# Substitutions in a minibinder against a glutaredoxin domain

The target was a glutaredoxin domain-containing protein from Chlamydomonadales: MALRQALPRQARPAQTRTLAAPALRQPVRSRQAAVRVKAVAEMSPDLKQSIDELINANKIVVFMKGTRQFPQCGFSNTVVQILNVMEVPYETVNILADDRLRSGMKEYSQWPTFPQVYINGEFFGGCDIMIETYQSGELKEQLEIALNS

The starting binder had 94 residues: MKVKNIEYEDGYLLVQFYLEDEDEYVGNNAIAKQRGDSVDIYLIYKNELKAFRVKDGKVEAIPVLGESFEYTEEDEKIVLEVYKIFLEFLKENQ

Co-folded model of the target and the binder:
Amino acid sequence: MALRQALPRQARPAQTRTLAAPALRQPVRSRQAAVRVKAVAEMSPDLKQSIDELINANKIVVFMKGTRQFPQCGFSNTVVQILNVMEVPYETVNILADDRLRSGMKEYSQWPTFPQVYINGEFFGGCDIMIETYQSGELKEQLEIALNS
Amino acid sequence: MKVKNIEYEDGYLLVQFYLEDEDEYVGNNAIAKQRGDSVDIYLIYKNELKAFRVKDGKVEAIPVLGESFEYTEEDEKIVLEVYKIFLEFLKENQ
């Protein structure tokens, strides 16, 4: 169950500055007090490997709230409906089933919300990108390339 | 239409809804976003996505996949109800 123990959860880029503080700066206080500020959430290596394997083994993967049969939010449902209208094969992963997965996917994709769509092992976008590219015809072209490769 | 749920994220308002003759939720969605002085509304139901722009209460279809499409009085009624919900949401959350 590599998906169970992903800690920590802070998605802030490594420090800076600021500059402070804290990064930034200074020095007068003990190292222990300064360090308390920034616990960076990092995805466990096992979780990252599982995600890498899934998105590279399947042409289209949707990380979503709920399942494709029972989506748990409207934005996740919208992505499923678009893919169903297009009649393409896709895999779904319910991120509500595992809080480590939910937090880890935000770090993995560098995107804070769900759904998250991966095509050919690459992050494609969320619900807004899916709607925009479906409307324009760009999604159809991208999926044809991916499914015929 | 009967509203099941309303969600808001990143400038998009999503309305999950039932049609009058539906006893259970079957995945009907509408999504609204501001576009200048108009509102773009995407209506996803009956295995189809239709796109509309509403300005001053007037509904206009926006091409999907580069094609114009026909829409029904039912589509327009839903779009106008979603438009009203969107405007009320913006006013209450200003």

The binder's β-strands and loops lay against two helical stretches of the target, around Gly74–Val85 and Cys127–Ser136, and neighbouring loops containing Cys73 and Thr113. All structures were predicted, and binding outcomes were computed from them rather than measured. Each candidate was compared with the best so far, the working design.

## Glu9→Phe + Leu14→Glu + Val64→Ile + Leu65→Gly

This candidate was predicted to bind more weakly. Glu14 put a charge against the target's Gly74 and Phe75, a probably unfavourable setting, while Phe9 kept the old contacts. Ile64 lost target Gln135, Gly65 no longer rested on target Tyr134, and the binder's Glu7 lost its hydrogen bond to Gly74.

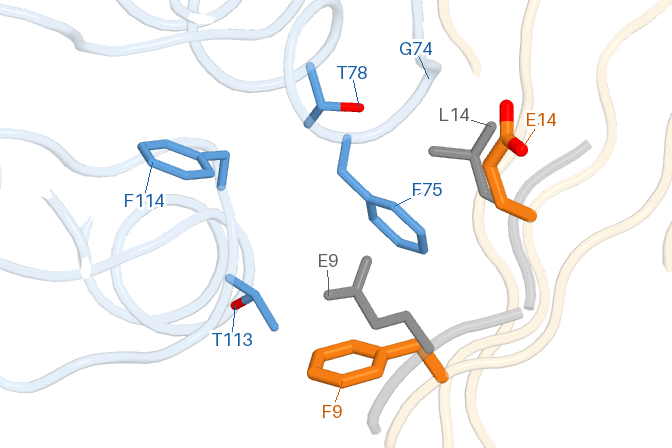
Leu14→Glu and Glu9→Phe near target Gly74, Phe75 and Thr113, with old side chains gray, new ones orange and target residues blue. Throughout, dashed lines are the polar contacts of just the one model drawn; some don't hold up in repeat predictions, and the text doesn't count them.

## Asp10→Glu + Gln16→Leu + Leu49→Asn + Pro63→His

Predicted binding was much weaker, and no reliable placement emerged. Polar Asn49 may have suited the target's Ile82 and Tyr134 less well than leucine, but the new contacts could not be assessed.

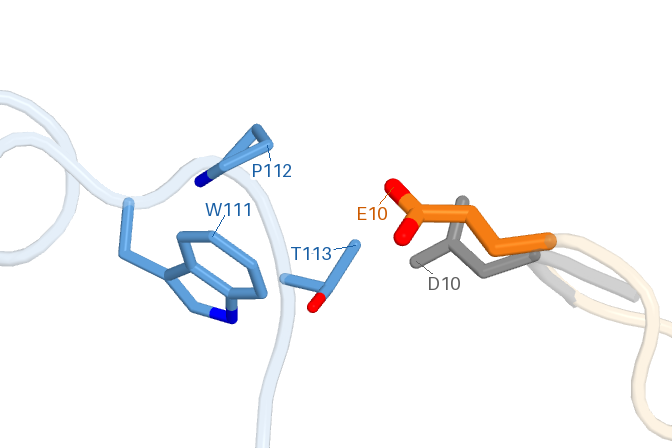
Asp10→Glu, laid onto the earlier pose, near target Trp111, Pro112 and Thr113.

## Tyr12→Ser + Leu14→Asn + Asn29→Phe + Tyr42→Phe

This set was predicted to bind much more weakly. Ser12 hydrogen-bonded to target Asp128, Asn14 bonded to Gly74 and Thr78, and Phe42 reached further across the target helices. These gains perhaps failed to offset the lost leucine beside target Phe75 and the hydrogen bonds Asn29 had made to target Asn77 and Thr78.

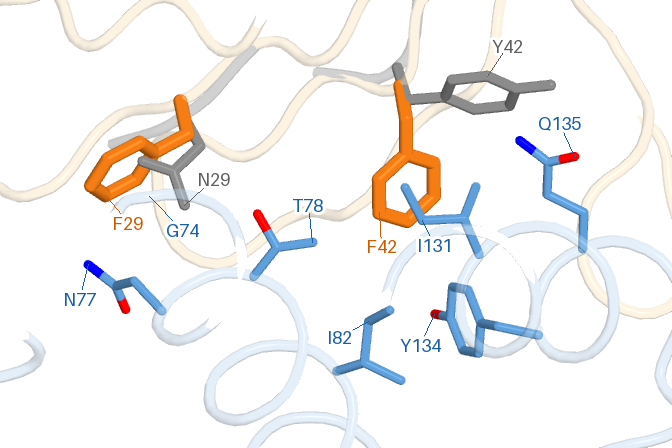
Tyr42→Phe and Asn29→Phe with target Asn77, Thr78, Ile82, Ile131 and Tyr134.

## Glu9→Gln

The single substitution was predicted to bind more tightly and became the working design. Gln9, on the first strand, kept contact with target Phe75 and Thr113 and added a hydrogen bond to the Phe114 backbone. An amide can donate such a bond whereas a carboxylate cannot, which plausibly explained the gain. The binder's Asp10 also bonded to Thr113, although Tyr25 and Gly27 lost their bonds to target Asn77.

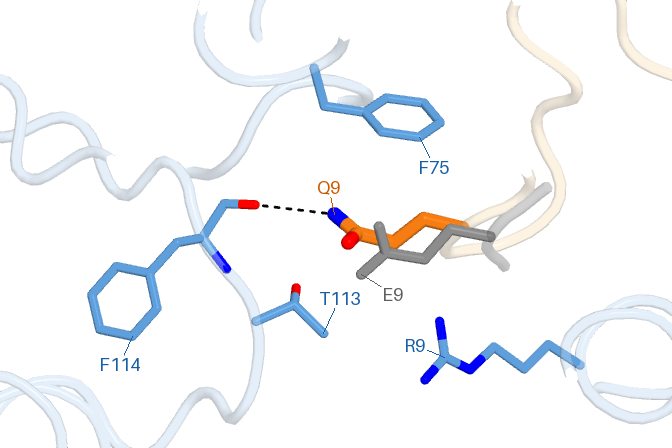
Glu9→Gln, with the old binder laid onto the new pose, beside target Phe75, Thr113 and Phe114.

## Ile6→Glu

Predicted binding was essentially unchanged, and the substitution was not kept. Neither side chain touched the target consistently.

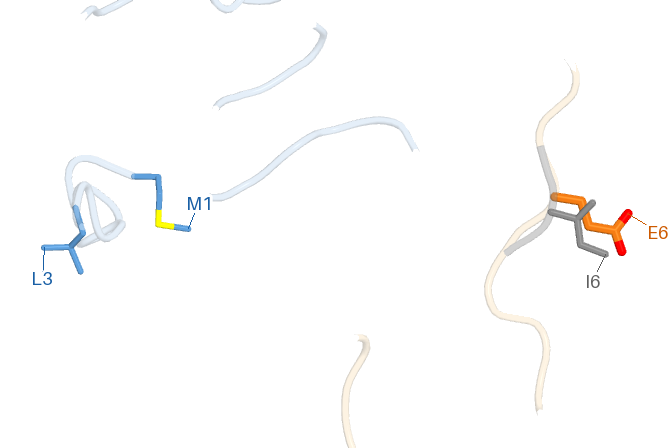
Ile6→Glu with target Met1 and Leu3.

## Tyr12→Phe + Gly27→Leu + Leu65→Gln

Together these were predicted to bind more tightly, and all were carried forward. In its loop, Gln65 retained leucine's contact with target Tyr134 and the backbone pairing with Gln135, adding a hydrogen bond to the Tyr134 backbone and contact with Gly137. A long polar side chain appeared to suit this helix end. Phe12 gave up a bond to target Glu132 but lay against Asp128, Ile131 and Glu132, while Leu27 preserved a backbone bond to target Gln81. Their individual contributions were not separated.

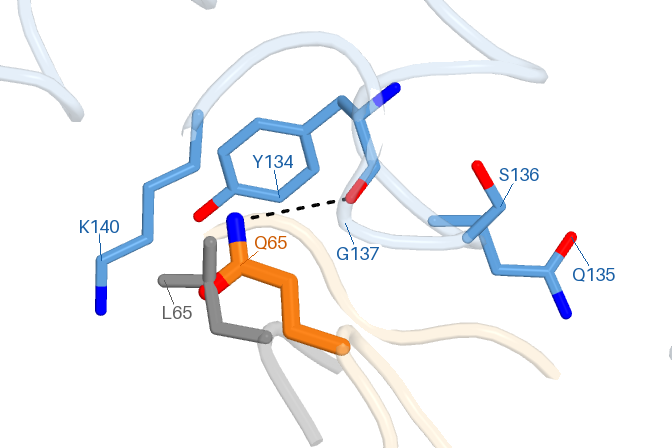
Leu65→Gln beside target Tyr134, Gln135 and Gly137.

## Glu67→Lys

This charge reversal left predicted binding about the same and was dropped. The pose shifted, but the loop position stayed out of steady contact.

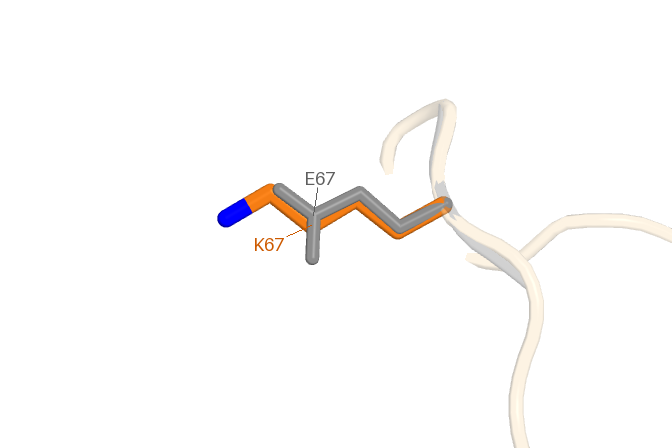
Glu67→Lys, with the old binder laid onto the new pose and no target residue close enough to draw.

## Leu27→Pro + Leu49→Ile + Ile62→Gln + Phe86→Tyr

The candidate was predicted to bind more tightly and replaced the working design. In a shifted pose, branched Ile49 added target Val85 to the Ile82 and Tyr134 that leucine had covered. The backbone bond at binder position 27 moved from target Gln81 to Asn77, while Gln62 only grazed the target and Tyr86 made no lasting contact. Better hydrophobic fit or a stiffer proline loop could have helped.

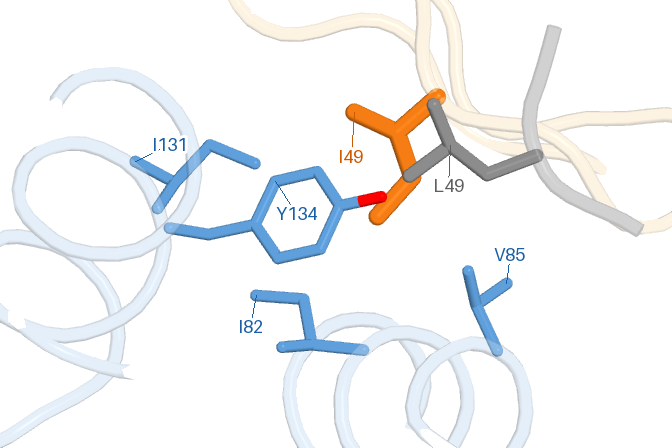
Leu49→Ile among target Ile82, Val85, Ile131 and Tyr134.

## Tyr42→Ile + Tyr71→Trp + Thr72→Arg

These substitutions were predicted to bind much more weakly. Tyr42 had rested on target Ile131 and Gln135 and hydrogen-bonded to the latter; shorter isoleucine scarcely reached either. Because binder positions 71 and 72 had no steady contacts, losing that ring was the likeliest cause.

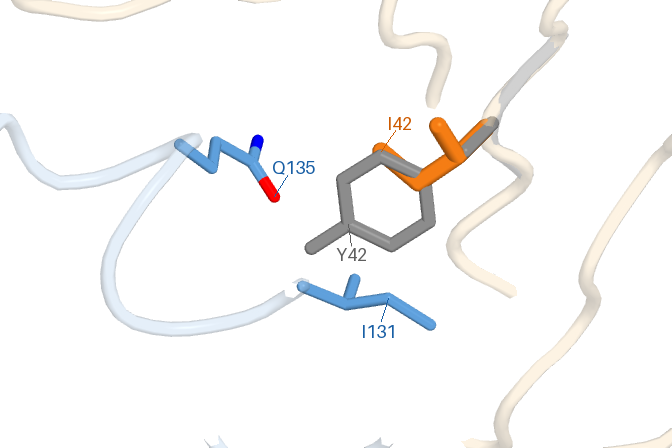
Tyr42→Ile, with the old binder laid onto the new pose, near target Ile131 and Gln135.

## Glu7→Arg + Asp10→Gln + Ile49→Leu + Tyr71→Asn

Much weaker binding was predicted here too. Glu7 had touched target Cys73 and Phe75 and bonded to the Gly74 backbone, whereas Arg7 lost these contacts and approached the like-charged target Lys65. Gln10 lost aspartate's bond to target Thr113, Leu49 lost Val85, and the binder's Gln9 released Phe114. The first strand's polar attachment seemed to have come undone.

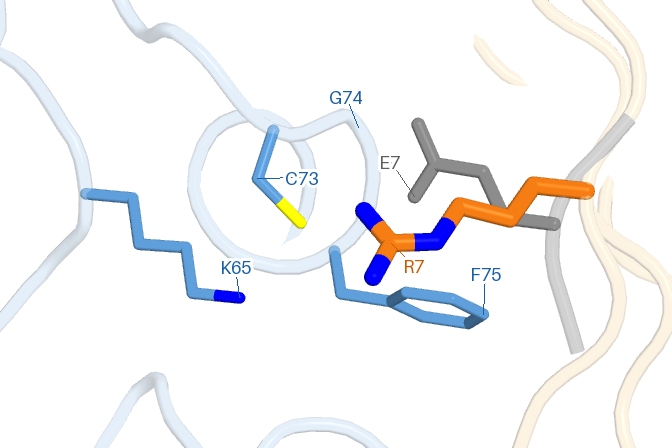
Glu7→Arg near target Lys65, Cys73, Gly74 and Phe75.

## Phe12→Gln + Pro63→Phe + Glu73→Asn

The candidate was predicted to bind about as tightly and was set aside. Gln12 touched only target Asp128, losing Phe75 and Glu132, so the ring appeared dispensable. Phe63 kept the bond to target Gln135, which ran through the backbone, and binder Asn73 lay outside the interface.

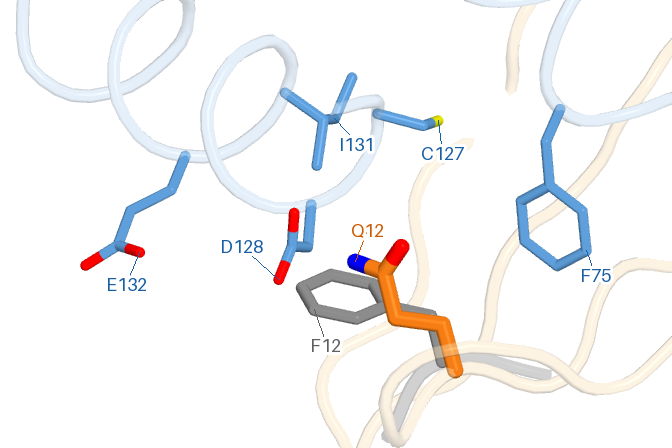
Phe12→Gln near target Phe75, Asp128 and Glu132.

## Ile31→Glu + Tyr42→Ile + Ser68→Glu

This combination was predicted to bind more weakly. Ile42 touched target Ile131 but lost Gln135. Glu31 added a hydrogen bond to target Thr78, yet also brought a charge against hydrophobic Ile131. Either could have contributed; binder position 68 made no steady contact.

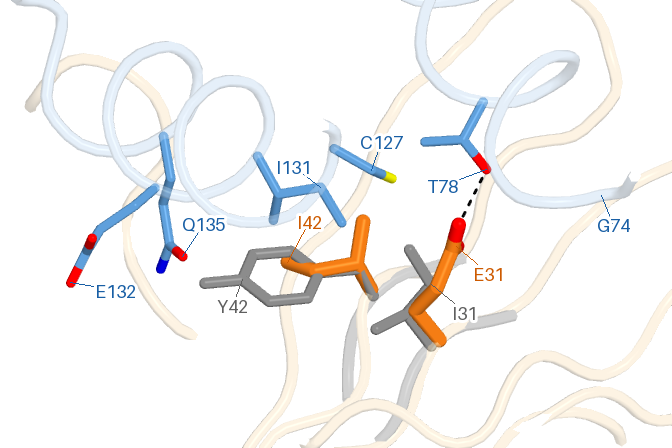
Ile31→Glu and Tyr42→Ile with target Thr78, Ile131 and Gln135.

## Pro27→Asn + Asn47→Thr + Ile49→Val + Arg53→Glu

Predicted binding barely changed, and the working design stood. Asn27 preserved the backbone bond to target Asn77, and Thr47 and Glu53 remained peripheral. Smaller Val49 kept target Tyr134 but lost Ile82 and Val85, suggesting that those contacts were not essential, or were offset as the binder's Ile44 reached target Ile131.

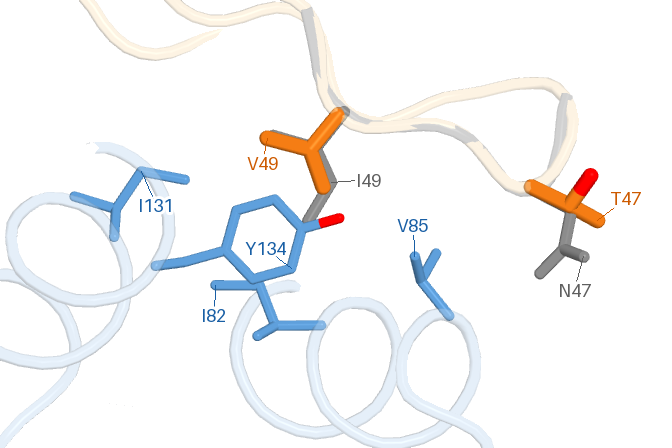
Ile49→Val and Asn47→Thr, with the old binder laid onto the new pose, near target Ile82, Val85 and Tyr134.

## Glu70→Val

No real change in binding was predicted, and valine was not adopted. Neither residue at this strand position engaged the target steadily.

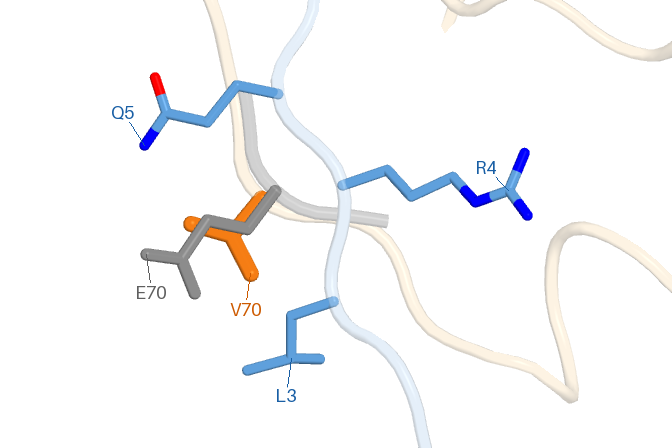
Glu70→Val with target Leu3, Arg4 and Gln5.

## Glu7→Ile + Asp10→Ser + Leu14→Ile + Glu73→Asn

This candidate was predicted to bind much more weakly. Ile7 touched target Phe75 but could not replace glutamate's bond to Gly74, Ser10 left target Thr113, and the binder's Gln9 again lost Phe114. Ile14 retained leucine's contacts and Asn73 had been tolerated earlier, which pointed towards the lost polar bonds.

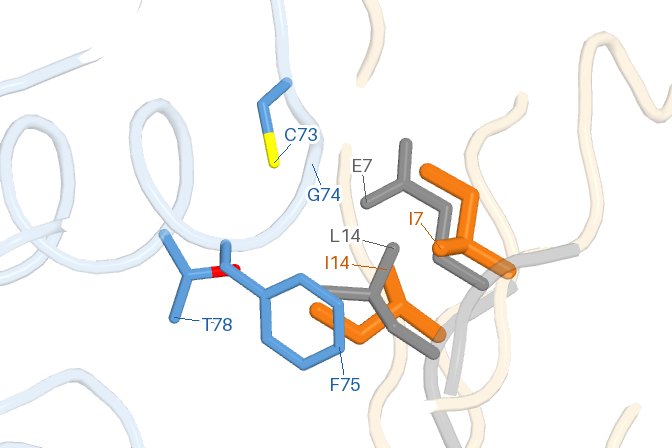
Glu7→Ile and Leu14→Ile near target Cys73, Gly74 and Phe75.

## Phe69→His

Predicted binding stayed comparable, so phenylalanine remained. Although the pose moved, neither ring made sustained target contact.

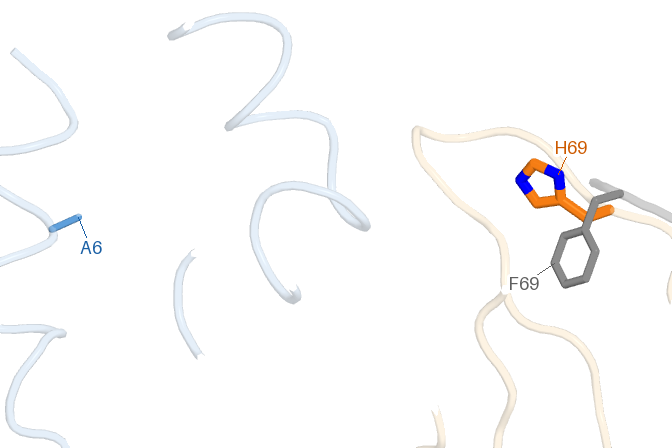
Phe69→His with target Ala6.

## The final design and what the target favoured

The best design carried Glu9→Gln + Tyr12→Phe + Gly27→Pro + Leu49→Ile + Ile62→Gln + Leu65→Gln + Phe86→Tyr. It was predicted to bind much more tightly than the starting binder, with a confidently modelled interface: MKVKNIEYQDGFLLVQFYLEDEDEYVPNNAIAKQRGDSVDIYLIYKNEIKAFRVKDGKVEAQPVQGESFEYTEEDEKIVLEVYKIYLEFLKENQ

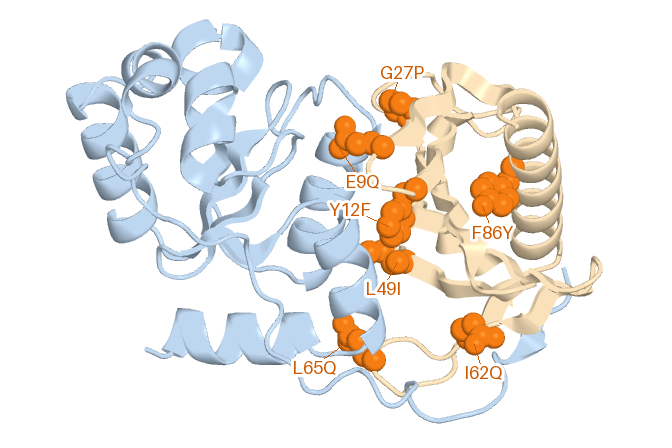
The final complex, with the target pale blue, the binder pale orange and side chains differing from the start as orange spheres.

The predictions favoured a polar cluster on the binder: Glu7, Gln9 and Asp10, hydrogen-bonded to the target's Gly74, Phe114 and Thr113 respectively. Alongside it they favoured Leu14 against target Gly74 and Phe75, and Tyr42, whose ring and hydroxyl suited target Ile131 and Gln135. An aliphatic residue at binder position 49 and glutamine at 65 completed the interface around target Tyr134. Only Gln9's benefit was shown in isolation; the other preferences were inferred from combined substitutions.

Binder positions 12, 27 and 63 tolerated some variation, and single substitutions outside the interface brought no predicted gain. The changes to avoid were those that accompanied weaker predicted binding: replacing Glu7 or Asp10, especially with a positive charge at 7, shortening Tyr42, and putting polar or charged side chains at the hydrophobic positions 14, 31 and 49.